Q: The target is the endosomal/vacuolar adapter protein YPT35 from Sordariomycetes, with this sequence: MNIRKRYSEFDEFRRRLVQTFPGFEAAVPALPAKSVISKFRPRFLEKRRAGLQYFLNCIMLNPEFSGSPVLKDFLFN

The starting binder is an antibody Fv: VH: EVQLQQSGTVLARPGTSVKMSCKASGYTFTSNYLHWVKQRPGQGLEWIGSIFPHKDRINYKQKFKGKAKLTAVTSASTAYMEVNSLTNEDSAVYYCTRFDIADLRSYWGQGTLVTVSA VL: DIQMTQTTSSLSASLGDRVTIGCRASQDRFIFLNWYQQKPDGAVRLLIYYRSLLASGVPSRFSGSGSGTHFSLTISNLEQEDIGTYFCHQFSFVMITFGSGTKLEIK

Co-folded model of the target and the binder:
């Protein structure tokens, strides 16, 4: 389940998701840090990838979001 | 701040029912799963079930189907659990809890002690 | 249903030690595995979520690892406040499974 999306695309997707499901923000994980200073360290990059994977899995496996058009657009566009 | 305030200690007789409450504050009650957990003295944590109040979606661990009943009153931000046909095995502390995926914290009520004795 | 097994029910260690607590899942599913700490007074705190990610406000001496059906929690540089019972925990939003727990005492 590899998604070829940039961090900025995840950021936009998260905003759209929260707008589409008002009152559900507590069920939408935060995105991992985007710190410029740390972006070249291997441990930071691995942690960022794991955090993005966690974020996406939370959305895909949550029954409230898993069938939504905004998720389908993100995954298949 | 998120708080889960549970109802007080219950002393019950075998064969009766108990209904306990969990009043939520500091978050959107209707759009979050709330879980119930049992802990017998000196033992581990055992999941009972969950409720999603907005859509009244309820899930139970198999052994608690028919034994526990989860409900919620959304206007009062309060979840309830009723445990029927009480036996000594039901003597426990019962917790309500939620995991906040956004702030990466778990929130637990203080627990409701239920003691079943003849 | 998934069962979570912690074969070590209790262990005793000294301040400053590195301890590792194991957890085995009955099935190899890609699900959220977390670690919780229950203090002696009953208070419960999330330590690790999604196998290895540190929860908010948790000291970095806690770490999680593992995949498939085998997972572990490691506490480096053990401190007095780490006394308690540690549970692995599988989460799927609508349901939870707890491991049997590992009680940690400091001698």
């Amino acid at each position: 389940m590899n998604i070829r999306k940039r961090y900025s695309e995840f950021d936009e997707f998260r905003r759209r998701l929260v707008q589409t499901f008002p009152g559900f923000e507590a069920a939408v994980p935060a995105l991992p840090a985007k710190s410029v200073i740390s972006k070249f360290r291997p441990r930071f990059l691995e942690k960022r990838r794991a955090g993005l994977q966690y974020f996406l899995n939370c959305i895909m496996l949550n029954p409230e979001f898993s069938g939504s058009p905004v998720l389908k657009d993100f995954l298949f566009n | 701040e998120v708080q889960l305030q549970q109802s007080g200690t219950v002393l019950a007789r075998p064969g009766t029912s108990v209904k306990m409450s969990c009043k939520a504050s500091g978050y959107t009650f209707t759009s979050n799963y709330l879980h119930w957990v049992k802990q017998r003295p000196g033992q581990g944590l055992e999941w009972i079930g969950s409720i999603f109040p907005h859509k009244d979606r309820i899930n139970y661990k198999q052994k608690f189907k028919g034994k526990a009943k989860l409900t919620a009153v959304t206007s009062a931000s309060t979840a309830y659990m009723e445990v029927n046909s009480l036996t000594n095995e039901d003597s426990a502390v019962y917790y309500c809890t939620r995991f906040d995926i956004a702030d990466l914290r778990s929130y637990w009520g203080q627990g409701t002690l239920v003691t079943v004795s003849a | 249903d998934i069962q979570m097994t912690q074969t070590t029910s209790s262990l005793s260690a000294s301040l400053g030690d590195r301890v590792t607590i194991g957890c085995r899942a009955s099935q190899d599913r890609f699900i959220f595995l977390n670690w919780y700490q229950q203090k002696p007074d009953g208070a419960v705190r999330l330590l690790i979520y999604y196998r290895s990610l540190l929860a908010s406000g948790v000291p970095s001496r806690f770490s999680g690892s593992g995949s498939g059906t085998h997972f572990s929690l490691t506490i480096s540089n053990l401190e007095q406040e780490d006394i308690g019972t540690y549970f692995c925990h599988q989460f799927s939003f609508v349901m939870i499974t707890f491991g049997s727990g590992t009680k940690l005492e400091i001698k």

How does it sit on the target?

A: It has no dependable placement, so its contacts cannot be assigned. All structures and binding effects here are computed rather than measured, however believable they seem. H: and L: mark the binder's heavy and light chains, each numbered sequentially, and residues without a prefix belong to the target.

Q: With that design as the baseline, what does L:F32L do in CDR-L1?

A: It trades an aromatic ring with no known partner for a smaller hydrophobic side chain. Predicted affinity is about the same. The variant still has no settled pose, and the baseline stays.

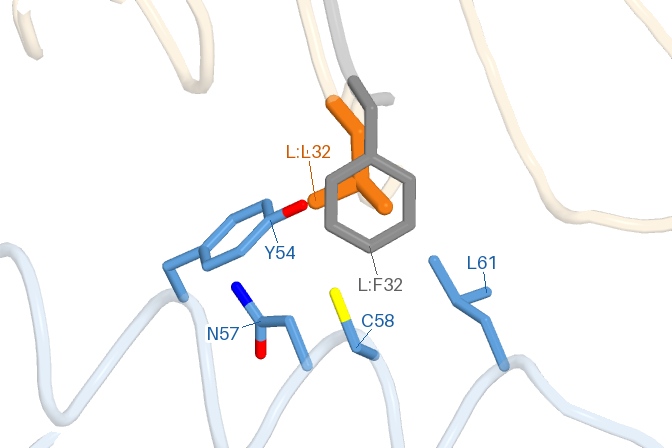
The L:F32L site, with the old side chain in gray, the new one in orange, and target Y54, N57, C58 and L61 in blue. Throughout, dashed lines are the polar contacts of just the one model drawn; the text goes by what most predictions agree on, which may be fewer bonds.

Q: What about L:Y50R in CDR-L2?

A: A tyrosine whose contacts are unknown becomes a flexible, positively charged arginine. This is expected to hurt, so the tyrosine stays. The position may prefer a ring or dislike charge, but there is no reliable pose to tell which.

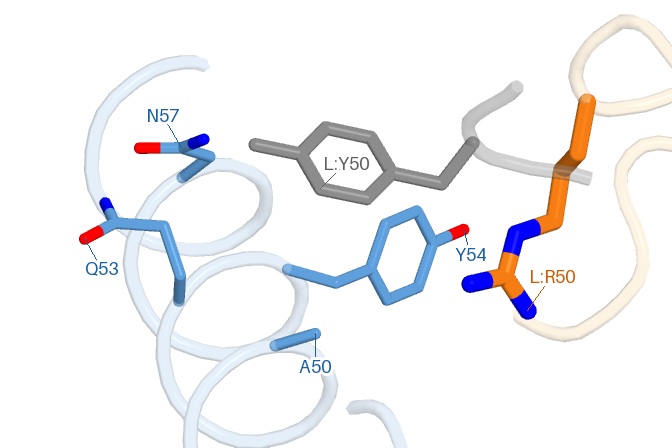
L:Y50R beside target A50, Q53, Y54 and N57.

Q: And arginine in CDR-H1, with H:N32R?

A: The small, neutral asparagine has no assignable partner either. Replacing it is predicted to diminish binding, and the mutation is dropped. Placement remains uncertain, so contacts offer no explanation.

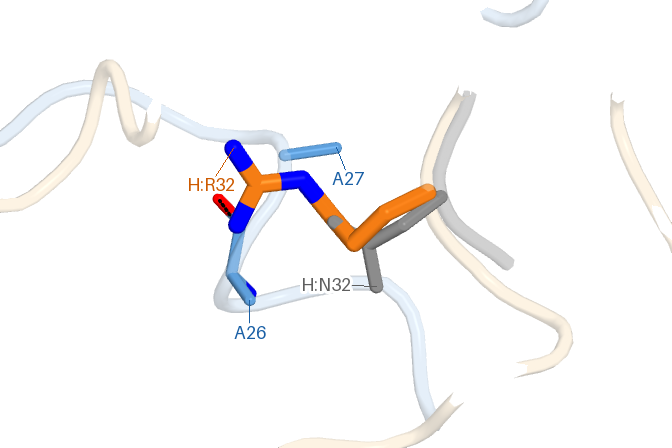
H:N32R with target A26 and A27.

Q: How does L:F32N fare?

A: This time the unplaced phenylalanine gives way to a polar amide. Predicted affinity is essentially unchanged, as is the baseline. With the pose unresolved, tolerance of both leucine and asparagine says little about what a formed interface would need here.

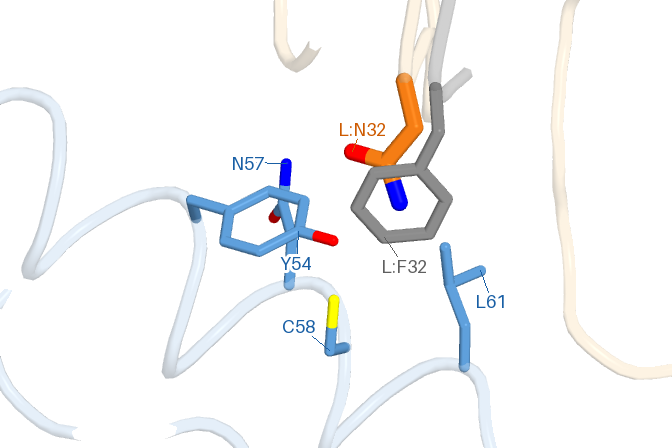
L:F32N among target Y54, N57, C58 and L61.

Q: What happens with H:D100E in CDR-H3?

A: The aspartate, with no established contacts, is lengthened by one carbon and keeps its charge. That is expected neither to help nor to hurt. No clear pose emerges, and the aspartate is retained.

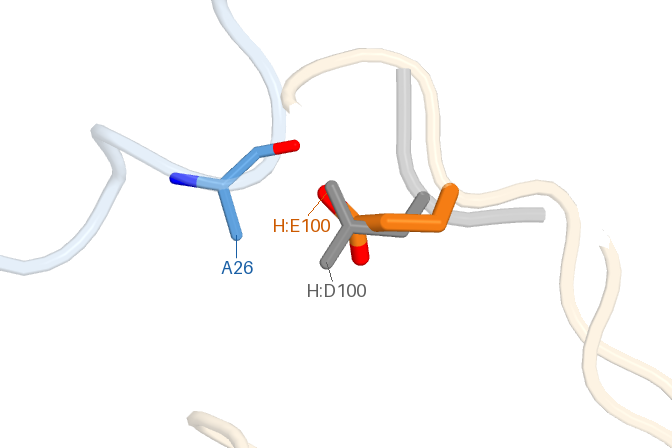
H:D100E near target A26.

Q: And H:D100W?

A: The same aspartate becomes a bulky, uncharged aromatic. Predicted binding again stays about level, and the baseline stands. Extra hydrophobic surface here is apparently not enough to settle the antibody onto the target.

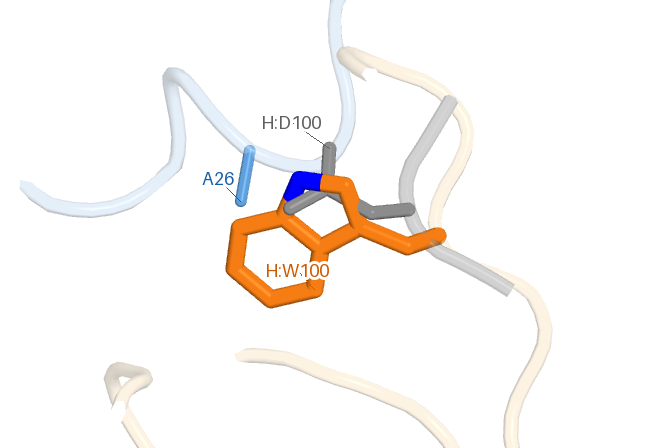
H:D100W near target A26.

Q: What does H:I101N + L:F91Q do?

A: Hydrophobic residues in CDR-H3 and CDR-L3, neither with defined contacts, become amides. The pair is predicted to boost binding and becomes the baseline.

There is now a credible pose. H:N101 forms backbone-to-backbone hydrogen bonds with target A26 and A30, rests against A27, P29 and Y54, and hydrogen-bonds to Y54. L:Q91 has no consistent target contact. A compact amide plausibly lets the loop approach closely while offering the target tyrosine a polar partner, though neither mutation is assessed alone.

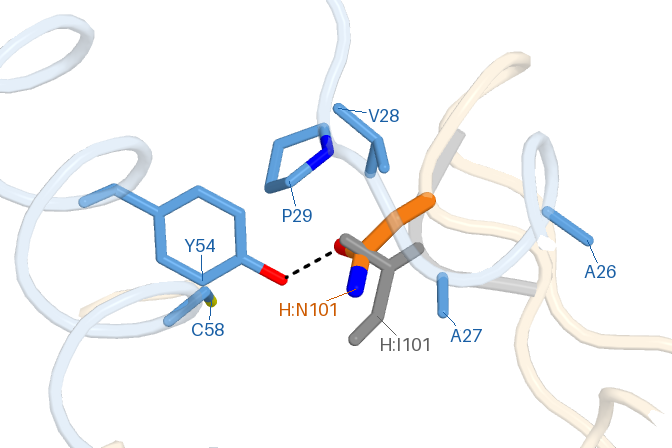
H:I101N with target A26, A27, V28, P29, Y54 and C58.

Q: From there, what about H:D100S + L:L53V?

A: H:D100 lies against target A26, and L:L53 in CDR-L2 against A50. With both shortened, predicted affinity is far lower, and the variant is discarded. The pose becomes uncertain again. Shorter side chains may fail to reach these small alanines, but the two effects cannot be separated.

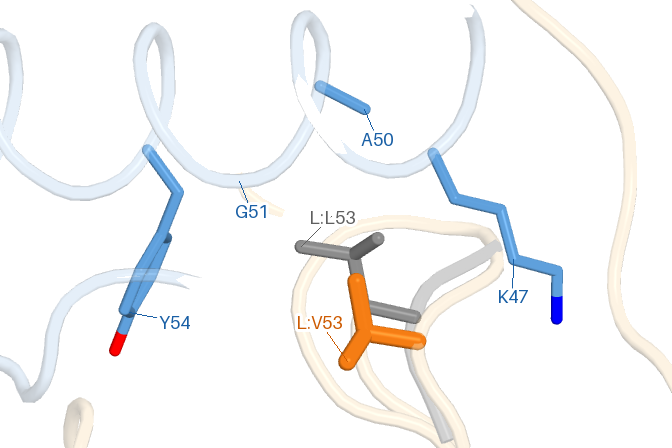
L:L53V laid onto the earlier design's pose, with target K47, A50, G51 and Y54.

Q: How about H:T28V + L:Y50D?

A: H:T28 in CDR-H1 touches target G23, while L:Y50 packs against Q53 and Y54 and hydrogen-bonds to N57. The combination is expected to hurt badly and is not kept. It has no trustworthy placement. Losing the tyrosine's broad contact with the target helix is a plausible cause that also fits L:Y50R, although the valine may contribute.

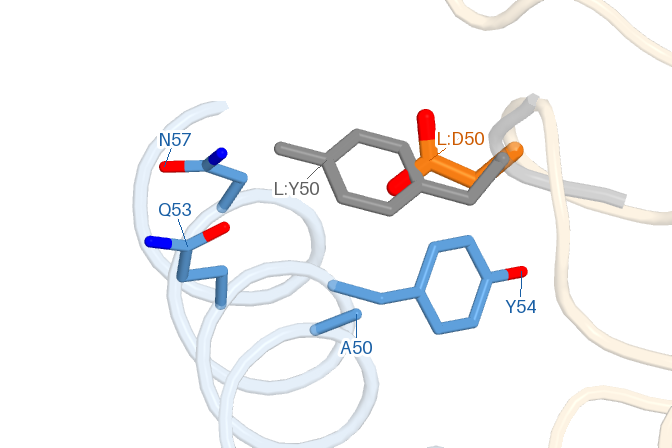
L:Y50D laid onto the earlier design's pose, with target A50, Q53, Y54 and N57.

Q: What comes of H:D100K + H:A102G + L:F32S + L:F93V?

A: H:D100 meets target A26, and H:A102 only grazes E25, A26, V28 and A30. L:F32 nestles among Y54, N57, C58 and L61, while L:F93 in CDR-L3 covers L61, N62 and P63. This variant is predicted to diminish binding sharply, so the baseline holds.

No definite pose survives. Removing both rings probably costs hydrophobic packing, but the charge reversal and a more flexible CDR-H3 could also matter.

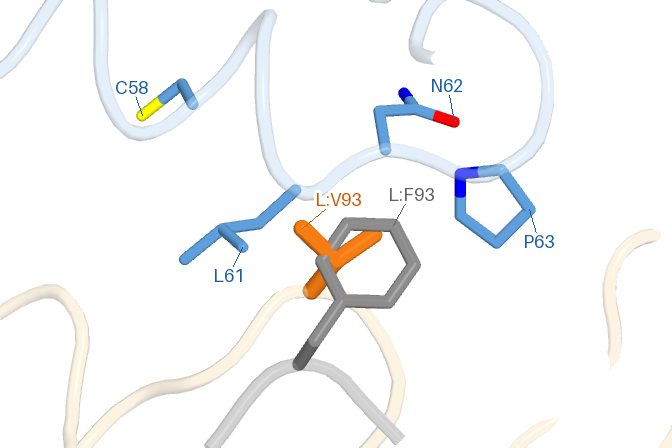
L:F93V with target C58, L61, N62 and P63.

Q: And H:S31L + H:F52L + H:N101R + L:Y50R?

A: H:S31 hydrogen-bonds to the backbone of target G23 and touches F24, and H:F52 in CDR-H2 brushes F24 and E64. H:N101 bonds to A26, A30 and Y54, while L:Y50 engages Q53, Y54 and N57. Predicted affinity is much lower, and none of these mutations is carried forward.

The antibody can no longer be placed reliably. Arginine may be too large for the space H:N101 occupies, and L:Y50R is already unfavorable in the starting design, but the loss cannot be pinned on any one change.

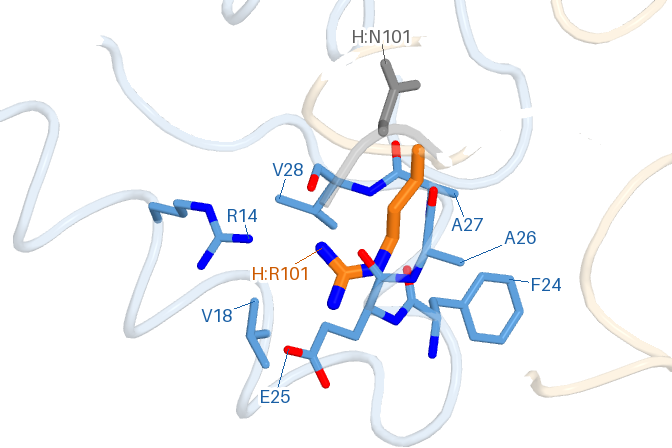
H:N101R laid onto the earlier design's pose, with target R14, V18 and F24 through V28.

Q: What does the framework mutation L:Y49L do?

A: L:Y49 leans on target Y54. Leucine there is expected to hurt, so the tyrosine remains. The variant lacks a clear pose, which suggests that contact between the two aromatic residues helps seat the antibody, even from outside the CDRs.

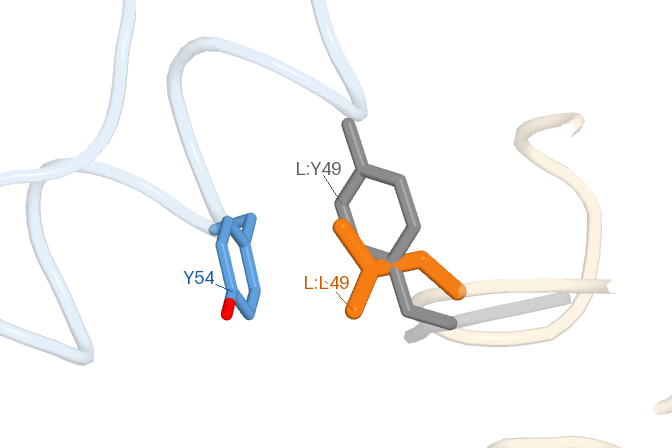
L:Y49L laid onto the earlier design's pose, with target Y54.

Q: What about H:S31R?

A: This replaces the CDR-H1 serine that bonds to the target G23 backbone and contacts F24. Predicted affinity is higher, making this the new baseline.

H:R31 packs along G23 and F24 without that hydrogen bond. Elsewhere, L:F93 gains contact with C58, H:H54 leaves F24, and H:N101 loses its backbone bond to A30. Arginine's long side chain may cover the target loop well enough to outweigh those losses.

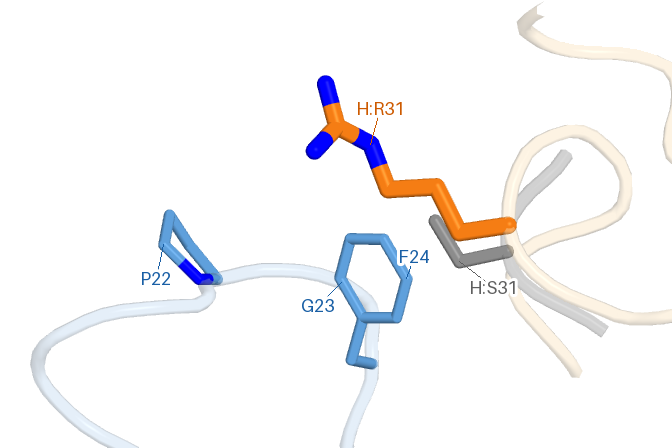
H:S31R beside target P22, G23 and F24.

Q: How does H:T28H + H:F99M compare?

A: H:T28 rests on target G23, and H:F99 in CDR-H3 has only glancing contact with A26 and Y54. The pair is predicted to diminish binding and is set aside.

H:H28 merely skims G23, H:M99 has no stable target partner, and the pose shifts. H:Y33 reaches P63, H:F52 moves from F24 and E64 to N62 and P63, and H:R57 loses a salt bridge to E64. The cost may lie in this rearrangement, which either mutation could trigger.

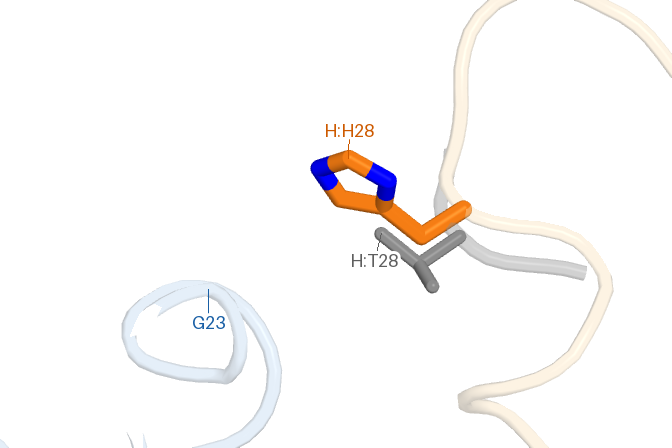
H:T28H near target G23, with the old binder laid onto the new pose.

Q: What does H:K55R do in CDR-H2?

A: The lysine forms a salt bridge with target E64. Arginine is expected to help, and it joins the baseline. It keeps the bridge and also packs against E64, while the H:H54 contact with F24 and the H:N101 backbone bond to A30 return. Its broad, flat guanidinium group probably adds contact surface while preserving the charge pairing.

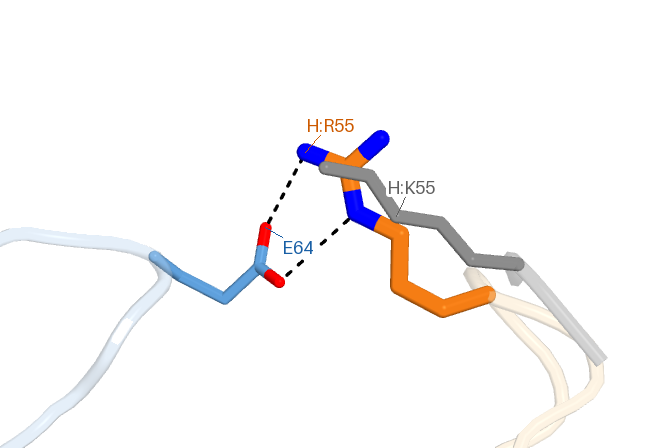
H:K55R with target E64.

Q: And H:R98G + L:F30P + L:S52I + L:L53F?

A: H:R98 in CDR-H3 scarcely reaches target A26, and L:F30 in CDR-L1 has no persistent target contact. L:S52 makes a backbone hydrogen bond to K47, and L:L53 touches A50. Together the mutations are predicted to boost binding, and all are kept.

L:I52 now packs against K47, and L:F53 spreads over K47, A50 and G51. Neither H:G98 nor L:P30 steadily contacts the target. The pose shifts: H:R31 bonds to the G23 backbone, and H:Y33 bonds to the L61 backbone and meets P63. Meanwhile H:T28 leaves G23, and H:F52 leaves F24 and E64. Alanine and glycine make a flat patch of helix that plausibly suits a phenyl ring, but the binder's new glycine and proline could also reshape its loops, so the credit belongs to the set.

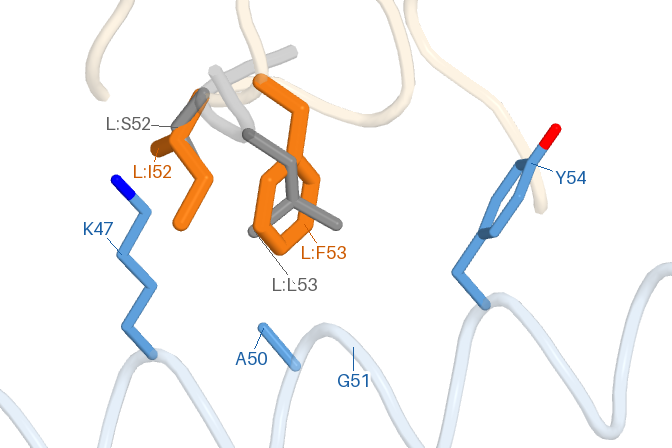
L:L53F and L:S52I with target K47, A50, G51 and Y54.

Q: Which design comes out best overall?

A: The one carrying H:S31R + H:K55R + H:R98G + H:I101N + L:F30P + L:S52I + L:L53F + L:F91Q. Its predicted affinity is far higher than the starting design's, and its interface is modelled with moderate confidence.

Its sequence is: VH: EVQLQQSGTVLARPGTSVKMSCKASGYTFTRNYLHWVKQRPGQGLEWIGSIFPHRDRINYKQKFKGKAKLTAVTSASTAYMEVNSLTNEDSAVYYCTGFDNADLRSYWGQGTLVTVSA VL: DIQMTQTTSSLSASLGDRVTIGCRASQDRPIFLNWYQQKPDGAVRLLIYYRIFLASGVPSRFSGSGSGTHFSLTISNLEQEDIGTYFCHQQSFVMITFGSGTKLEIK

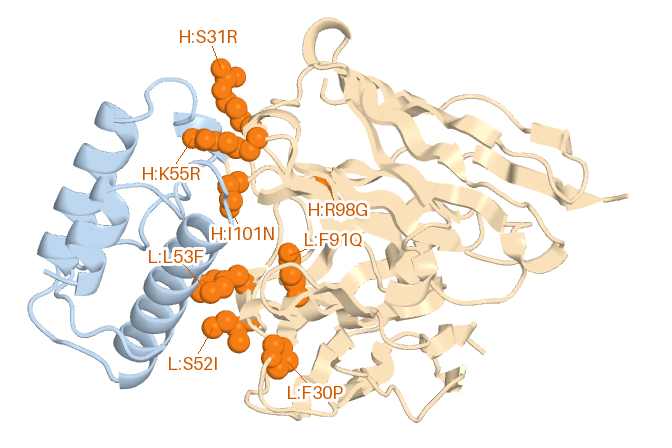
The whole final complex, with the target in pale blue, the binder in pale orange, and side chains that differ from the start as orange spheres.

Q: So what does this target want from a binder?

A: The predictions favor aromatic cover along the target's helical face from K47 to L61. L:F32, L:Y49 and L:Y50 gather around Y54, with L:Y50 also hydrogen-bonding to N57, while L:I52 and L:F53 extend the hydrophobic packing toward K47.

In CDR-H3 they favor compact residues that allow a close approach. In the final pose, H:N101 touches P29 and hydrogen-bonds to Y54, and H:A102 supplies the backbone bond to A26.

At the target's loops they favor arginines with suitable partners, H:R31 along G23 and F24 and H:R55 opposite the acidic E64. H:H54 adds packing on F24, and H:Y33, H:F52 and H:R57 surround P63.

They disfavor arginine in place of H:N32 or L:Y50, and leucine in place of L:Y49. With less certainty, because the evidence comes from combined mutations, they also argue against shrinking L:F32, L:F93 or the residue at light-chain position 53, putting an acid at L:Y50, or crowding the H:N101 site with a long, charged side chain.